# Side-chain swaps in a minibinder against a probable molybdenum cofactor guanylyltransferase

Target, a probable molybdenum cofactor guanylyltransferase from Paenibacillaceae: MEISAIILAGGRSSRMGRNKAMLPLAGVPVIERLIGQLEQVVGHIVIAGGNNDTYGHLGVEVVHDVFPEKGPLSGLHAGLTACSTLWSLVVACDMPFADQRVFRQIVESTANAESDQGLDKKGETDKKRTEAIVASVGGRLHPLLGAYRRSVLPGLSQELINGNLKMTKWVESLQAEYVDEKILCASTGLPPELLQFNMNKPDDYLYAKRIFNSEV

Starting binder: SFDEEIEEALLDWFEEQAAAIKAENGFPDADTEDERDRYWDVFFELYDEYEAILRALTGRPPQ

Folding the sequences together gives this model.
Amino acid sequence: MEISAIILAGGRSSRMGRNKAMLPLAGVPVIERLIGQLEQVVGHIVIAGGNNDTYGHLGVEVVHDVFPEKGPLSGLHAGLTACSTLWSLVVACDMPFADQRVFRQIVESTANAESDQGLDKKGETDKKRTEAIVASVGGRLHPLLGAYRRSVLPGLSQELINGNLKMTKWVESLQAEYVDEKILCASTGLPPELLQFNMNKPDDYLYAKRIFNSEV
Amino acid sequence: SFDEEIEEALLDWFEEQAAAIKAENGFPDADTEDERDRYWDVFFELYDEYEAILRALTGRPPQ
Repeated sequence: MEISAIILAGGRSSRMGRNKAMLPLAGVPVIERLIGQLEQVVGHIVIAGGNNDTYGHLGVEVVHDVFPEKGPLSGLHAGLTACSTLWSLVVACDMPFADQRVFRQIVESTANAESDQGLDKKGETDKKRTEAIVASVGGRLHPLLGAYRRSVLPGLSQELINGNLKMTKWVESLQAEYVDEKILCASTGLPPELLQFNMNKPDDYLYAKRIFNSEV
Repeated sequence: SFDEEIEEALLDWFEEQAAAIKAENGFPDADTEDERDRYWDVFFELYDEYEAILRALTGRPPQ
């Protein structure tokens, strides 16, 4: 089954046009690292860039929000709209340690979800179809490390129209399956702290930089 | 190499400046989105200076 990937990169840019997705780790911008890892796993990559115009040189499709300034749900909506595949993998652009091993595990979970129709012994489908695959790490769900079925779009559009912008509340409304921390750690060799790592503030970038540059 | 020594020294300077700016502006935990955005803005201004100096001295971008 062919799958697309959406990089959510709609975060704020500085006055001079710089943003954290373009900061280098061992000489390679974070977003370029993610593209390189995703290219090994998916057939199509889209950057949901929000209002940012800084991604045009990266050689992948860049899309902008239909529902401007409505947070990560708006970026997800834009990305899903641009993808024609049944499932799309989603990763936030500030997850520098997300790599192809994590992405392969998420893609495998989408394939398993499509194979499992939830039939009972009578062959009847009385179980709702899985709509989302979400990483569960550190005792928390990570909605921006996972995959979403394209069929979520009409409901997502309605949430955005209604001003319901909380990602976790929206995900709670979906039929979601979770990729367990133990599976992710075993598949990747990464500790939970790195699997769930976001660059929320400059200190986080400096920490990641030390790790990526420390192979001396 | 000389360029690697320059980059290491300049990175040490940059990290010292970042720590000082963090302390001076009260960014220890940056608990709100606005505080995190302001911290990123200040950090990017310093990073632009660091990159400009590194390029002037070595002809190369930061690693």

All structures and binding changes here are predicted by a computational model, not measured.

1. Problem: In the starting binder, our parent, Phe43 rests against target Pro202, Tyr205 and Leu206, and Phe44 against target Ser14, Arg18, Asn19, Lys20 and Leu23. Is complex formation favoured or disfavoured by Phe43His with Phe44Pro?

Solution: Strongly disfavoured, the model predicts. The mutant cannot be placed reliably on the target. Histidine is more polar than phenylalanine, and proline probably distorts the binder's second helix.

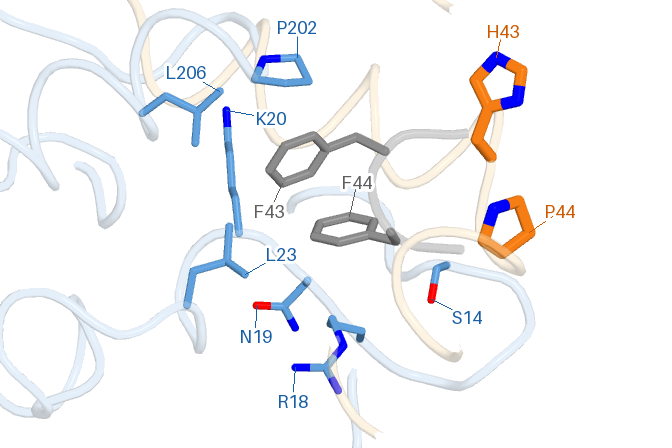
Phe43His and Phe44Pro overlaid on the parent's pose near target Arg18, Leu23 and Pro202, with old side chains gray, new ones orange and target residues blue. Here and below, any dashes link polar atoms that lie close in one sampled model; the text follows the consensus of the predictions, so the two can differ.

2. Problem: Binder Phe43 meets target Pro202, Tyr205 and Leu206, while binder Pro62 grazes target Pro24 and Gly27. Would Phe43Tyr with Pro62Ala help or hurt the interaction?

Solution: Hurt, badly, by prediction. Tyr43 loses target Leu206, Ala62 makes no lasting contact, and binder Gln63 loses its backbone hydrogen bonds to target Ala26 and Gly27. The hydroxyl may suit this nonpolar patch poorly, or the tail may loosen without proline.

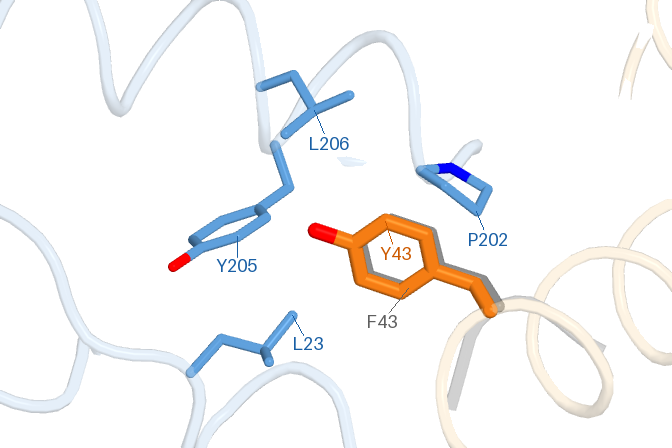
Phe43Tyr beside target Pro202, Tyr205 and Leu206.

3. Problem: Binder Lys22 forms a salt bridge with target Asp203, and binder Glu51 with target Arg18. If Lys22Leu and Glu51Lys went in, would the complex be more or less stable?

Solution: Less stable, as modelled. Both bridges disappear: Leu22 only brushes Asp203, and Lys51 holds no contact. Leucine cannot pair with a charge, and Arg18 probably repels lysine.

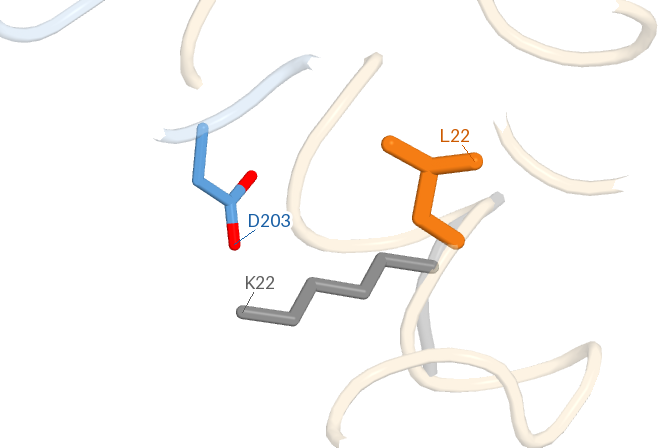
Lys22Leu beside target Asp203.

4. Problem: Binder Glu15 pairs with target Arg210, and binder Phe43 spans target Pro202, Tyr205 and Leu206. Is the mutant with Glu15Gln and Phe43Leu worth pursuing for binding?

Solution: No, it is predicted to bind far worse. Gln15 touches target Leu206 and hydrogen-bonds to Arg210, but the charge pairing is gone. Leu43 reaches only Pro202, suggesting that hydrophobicity alone cannot replace a broad ring. Either swap could be responsible.

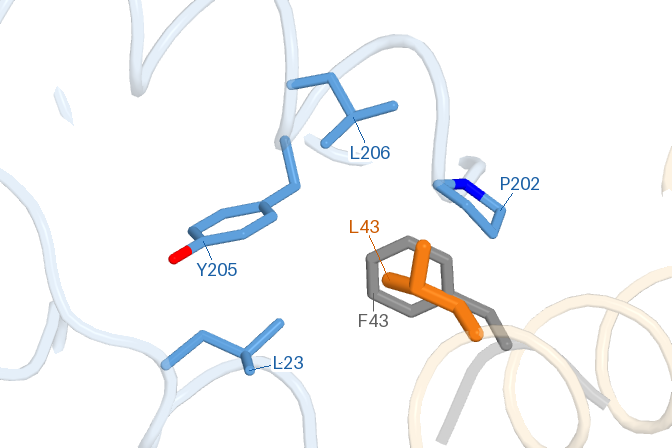
Phe43Leu beside target Pro202, Tyr205 and Leu206.

5. Problem: Binder Asp12, in the first helix, just reaches target Arg210, and binder Pro28, in the connecting loop, grazes target Lys201. Is complex formation favoured or disfavoured by Asp12Ala with Pro28Ile?

Solution: Favoured, according to the model, and this mutant becomes the parent. Neither new residue keeps a target contact. Binder Gln63 gains a backbone hydrogen bond to target Asn213, while binder Leu11 leaves target Lys209. These shifts offer no clear explanation, though alanine may steady the helix.

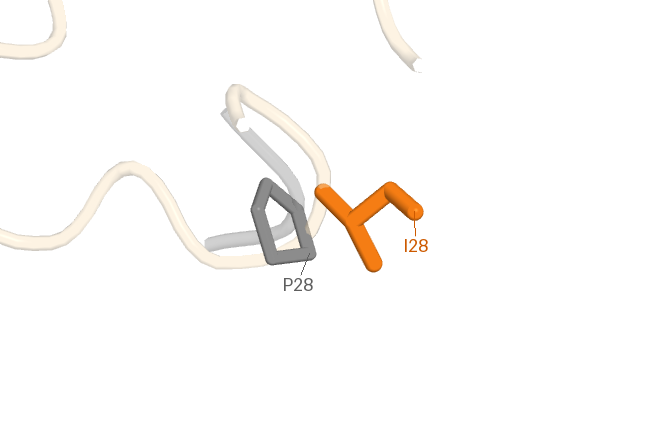
Pro28Ile, with no target residue near enough to draw.

6. Problem: Binder Phe43 covers the target's Pro202 patch, binder Phe44 lies along target Ser14, Arg18 to Lys20 and Leu23, and binder Tyr47 meets target Arg18, Leu23 and Pro24. Would Phe43Tyr, Phe44Tyr and Tyr47Asn together help or hurt?

Solution: Hurt, with a large predicted loss. Both new tyrosines keep the old contacts, and Tyr44 adds a hydrogen bond to the backbone of target Lys20. Asn47, however, hardly reaches Leu23, and binder Glu51 loses its bridge to Arg18. Removing the ring at 47 is a plausible cause, although Tyr43 also featured in mutant 2.

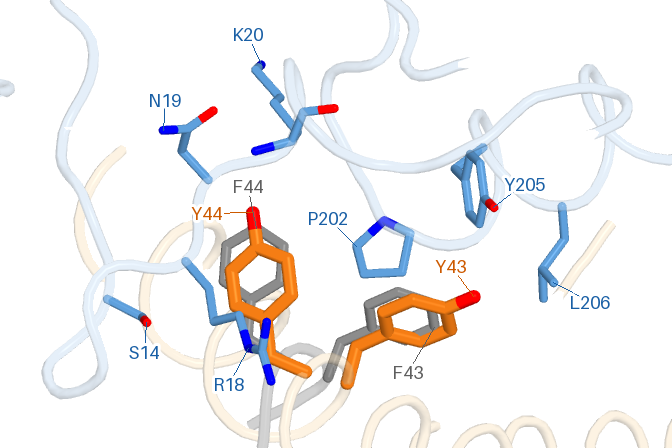
Phe43Tyr and Phe44Tyr near target Arg18, Lys20, Pro202 and Leu206.

7. Problem: Binder Tyr39 lies over target Lys201, Pro202 and Asp203, hydrogen-bonding to the last, and binder Glu51 pairs with target Arg18. With Tyr39Lys and Glu51Phe, would the complex be more or less stable?

Solution: Much less stable, the prediction says. Lys39 touches only Pro202 and forms no bridge to Asp203, while Phe51 finds no partner. A flexible chain probably cannot match tyrosine's flat face and well-placed hydroxyl, and the lost charge at 51 may add to the cost.

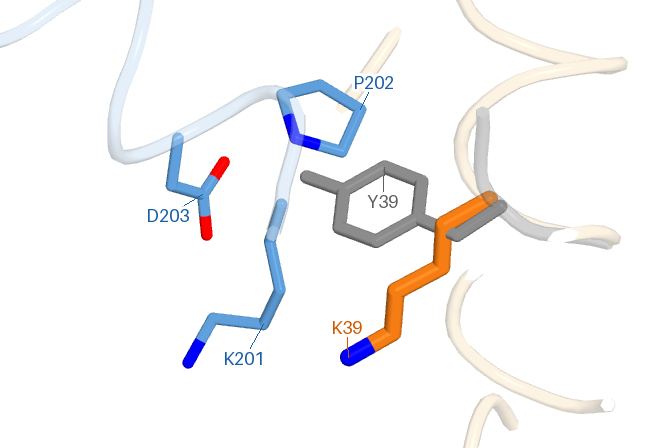
Tyr39Lys beside target Lys201, Pro202 and Asp203.

8. Problem: Binder Phe44 sits between the target's loop around Arg18 and its Leu23, and binder Glu51 pairs with that arginine. Is the mutant with Phe44Asn and Glu51Tyr worth pursuing?

Solution: No, its computed binding is worse. Asn44 trades the ring's packing for a hydrogen bond to the Arg18 backbone, and Tyr51 merely skims Arg18. Every mutant so far that removes Glu51 has lost ground, suggesting that its charge matters.

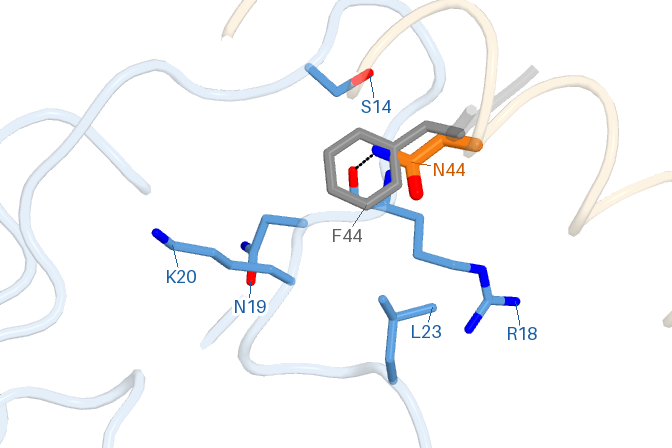
Phe44Asn near target Arg18, Asn19, Lys20 and Leu23.

9. Problem: Binder Asp37 forms a salt bridge with target Arg12, and binder Asp48 with target Arg18. Is complex formation favoured or disfavoured by Asp37Ser with Asp48Thr?

Solution: Neither; predicted formation is essentially unaffected, and the parent stays. Ser37 loses contact, but Thr48 touches target Met16 and hydrogen-bonds to Arg18. Binder Asp41 gains contacts with target Ser14 and Arg15, which may help offset the lost bridges.

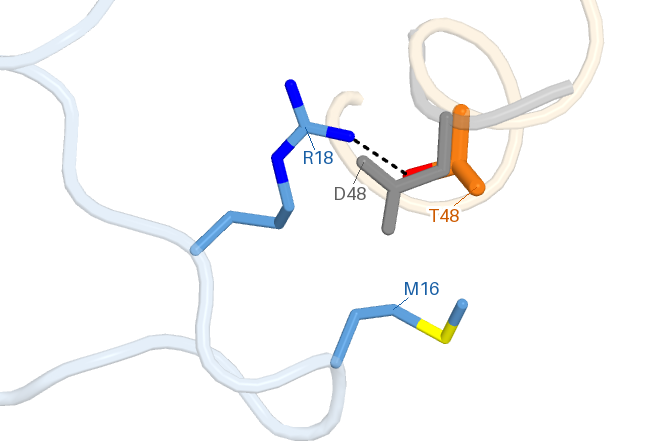
Asp48Thr beside target Met16 and Arg18.

10. Problem: Binder Ala18 lightly touches target Leu206, and binder Tyr47 rests against target Arg18, Leu23 and Pro24. Would Ala18Gly with Tyr47Leu help or hurt the interaction?

Solution: Hurt, severely, in the model. Gly18 has no contact, and Leu47 keeps only Arg18. Like asparagine earlier, leucine seems unable to cover Leu23 and Pro24 as the ring does. Glycine may also weaken the first helix.

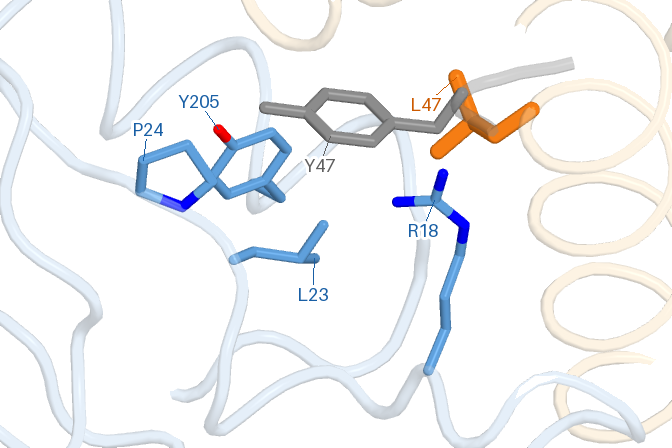
Tyr47Leu beside target Arg18, Leu23 and Pro24.

11. Problem: Binder Phe14 touches target Leu206, and binder Phe44 contacts target Ser14, Arg18, Asn19, Lys20 and Leu23. If Phe14Leu and Phe44Lys went in, would the complex be more or less stable?

Solution: About equally stable, by prediction, so the parent stays. Leu14 keeps Leu206. Lys44 lies along Arg18 and Asn19 and hydrogen-bonds to the Arg18 backbone, while binder Glu8 gains a bridge to target Arg210. Lysine's long chain may partly replace the ring, or gains along the first helix may mask a loss.

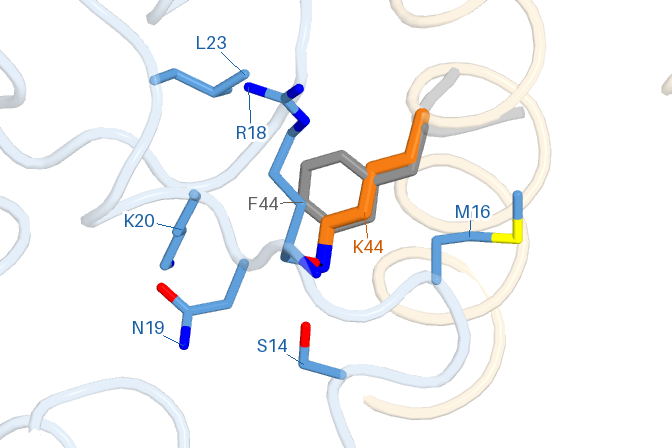
Phe44Lys near target Arg18, Asn19 and Leu23.

12. Problem: Binder Glu45 pairs with target Arg15, and the backbone of the binder's terminal Gln63 hydrogen-bonds to target Asn213. Is the mutant with Glu45Lys and Gln63Lys worth pursuing?

Solution: Not for binding, which is predicted to change little; the parent stays. Lys45 touches target Met16, while Lys63 meets target Ala26 and bonds through its backbone to target Lys209. The Arg15 bridge seems dispensable, and a tail bonding through its backbone may depend little on its side chain.

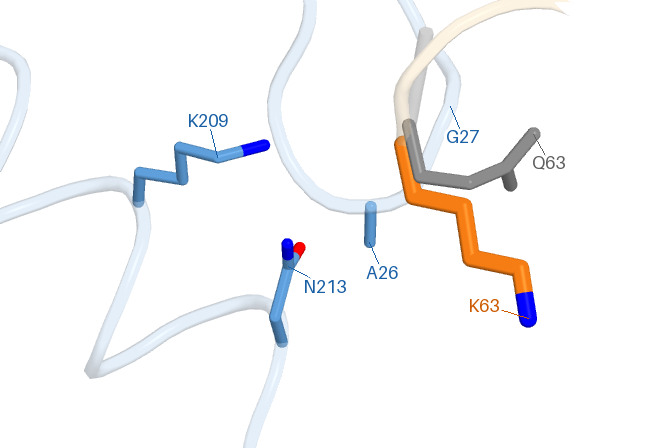
Gln63Lys near target Ala26, Lys209 and Asn213.

13. Problem: Binder Arg36 rests against target Asn200 and Lys201, while binder Tyr39 and Phe43 cover the target from Lys201 to Asp203, plus Tyr205 and Leu206. Is complex formation favoured or disfavoured by Arg36Glu, Tyr39Lys and Phe43Lys together?

Solution: Heavily disfavoured, as computed. No trustworthy bound arrangement emerges. Replacing both rings around target Pro202 with charged chains probably dismantles the central packing, and the effect of Glu36 cannot be separated out.

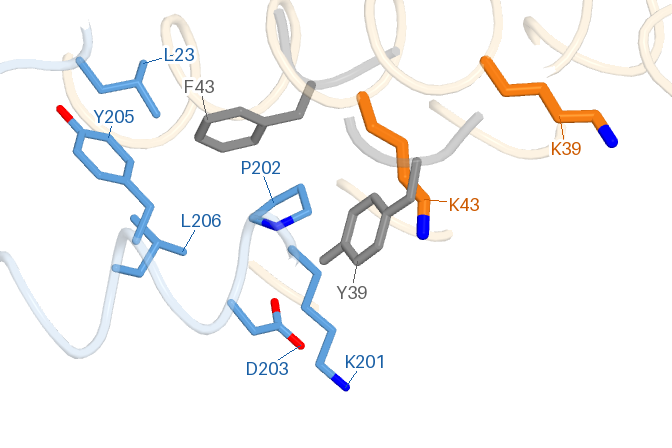
Tyr39Lys and Phe43Lys near target Pro202, Asp203 and Leu206.

14. Problem: Binder Arg36 meets target Asn200 and Lys201, and binder Tyr39 covers target Lys201 to Asp203. Would Arg36Gln with Tyr39Ile help or hurt the interaction?

Solution: Hurt, by a wide predicted margin. Gln36 scarcely reaches Asn200. Ile39, like lysine before it, keeps only Pro202 and loses the hydrogen bond to Asp203. This again points to tyrosine's ring and hydroxyl, though shortening residue 36 may contribute.

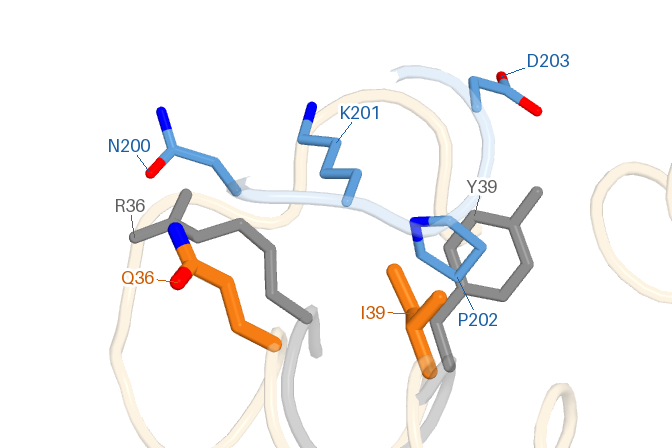
Arg36Gln and Tyr39Ile beside target Asn200 to Asp203.

15. Problem: Binder Phe14 touches target Leu206, while binder Arg55, in the second helix, has no regular target contact. With Phe14Leu and Arg55Ile, would the complex be more or less stable?

Solution: More stable, the model predicts, and this mutant becomes the parent. Leu14 keeps Leu206, and Ile55 stays off the target. Binder Leu11 regains target Lys209, and binder Glu15 now touches Leu206, although the Arg15 bridge and Asn213 bond go. Leucine may let the first helix settle closer, and losing arginine may suit this positive surface. Neither swap is tested alone.

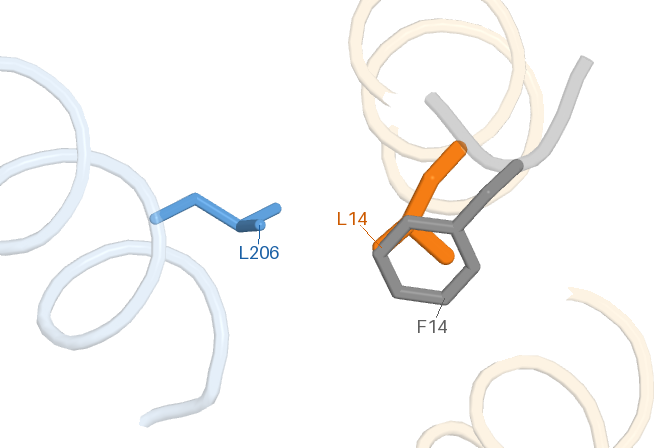
Phe14Leu beside target Leu206.

16. Problem: Binder Phe27, in the loop, and Val42 and Leu54, in the second helix, make no lasting target contact. Is the mutant with Phe27Leu, Val42Leu and Leu54Val worth pursuing?

Solution: Yes, it is predicted to bind better, and it becomes the parent. The new residues also stay off the target, and binder Gln63 merely shifts its packing from target Gly27 to Ala26. The contacts do not explain the gain; the binder's internal packing may improve.

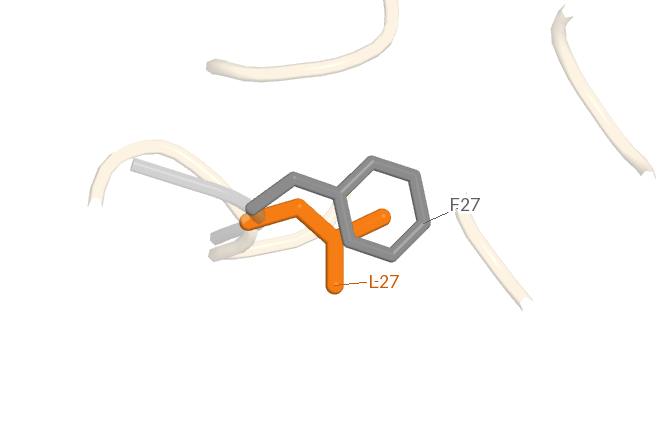
Phe27Leu, with no target residue near enough to draw.

Mutant 16 is the best design overall, with predicted binding far better than the start and a confidently modelled interface. It carries Asp12Ala, Phe14Leu, Phe27Leu, Pro28Ile, Val42Leu, Leu54Val and Arg55Ile.

Final binder: SFDEEIEEALLAWLEEQAAAIKAENGLIDADTEDERDRYWDLFFELYDEYEAIVIALTGRPPQ

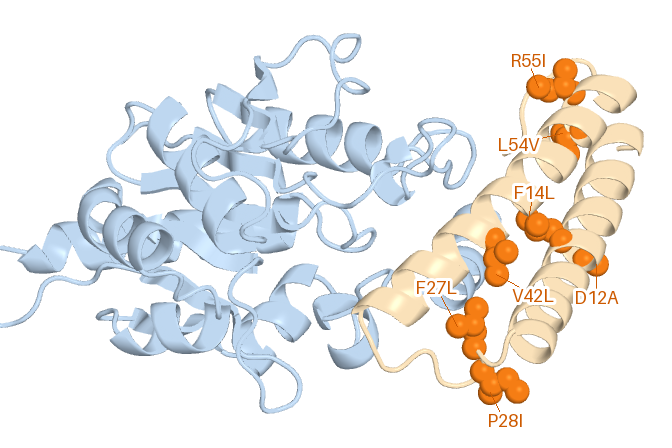
The final complex, with the target pale blue, the binder pale orange and side chains that differ from the start as orange spheres.

Because the swaps come in groups, what this target wants is inferred. The predictions favour an aromatic face on the binder's second helix: Tyr39 bonding to target Asp203, Phe43 over target Pro202, Tyr205 and Leu206, and Tyr47 over target Arg18, Leu23 and Pro24. Binder Trp40, never swapped, lies between target Lys20 and Pro202 and bonds to the Asn200 backbone. Binder Phe44 packs broadly, though lysine is tolerated there alongside Leu14.

Around these rings, the predictions favour keeping binder Glu51 opposite target Arg18, Glu15 opposite target Arg210, Lys22 opposite target Asp203, and Arg36 against target Asn200 and Lys201. The binder's acids at 37, 45 and 48 appear replaceable, and leucine suits position 14. They argue against replacing the rings at 39, 43 or 47, even with tyrosine at 43, and against proline or glycine within the helices. Every predicted gain leaves the aromatic face intact and changes residues at its margins or away from the target.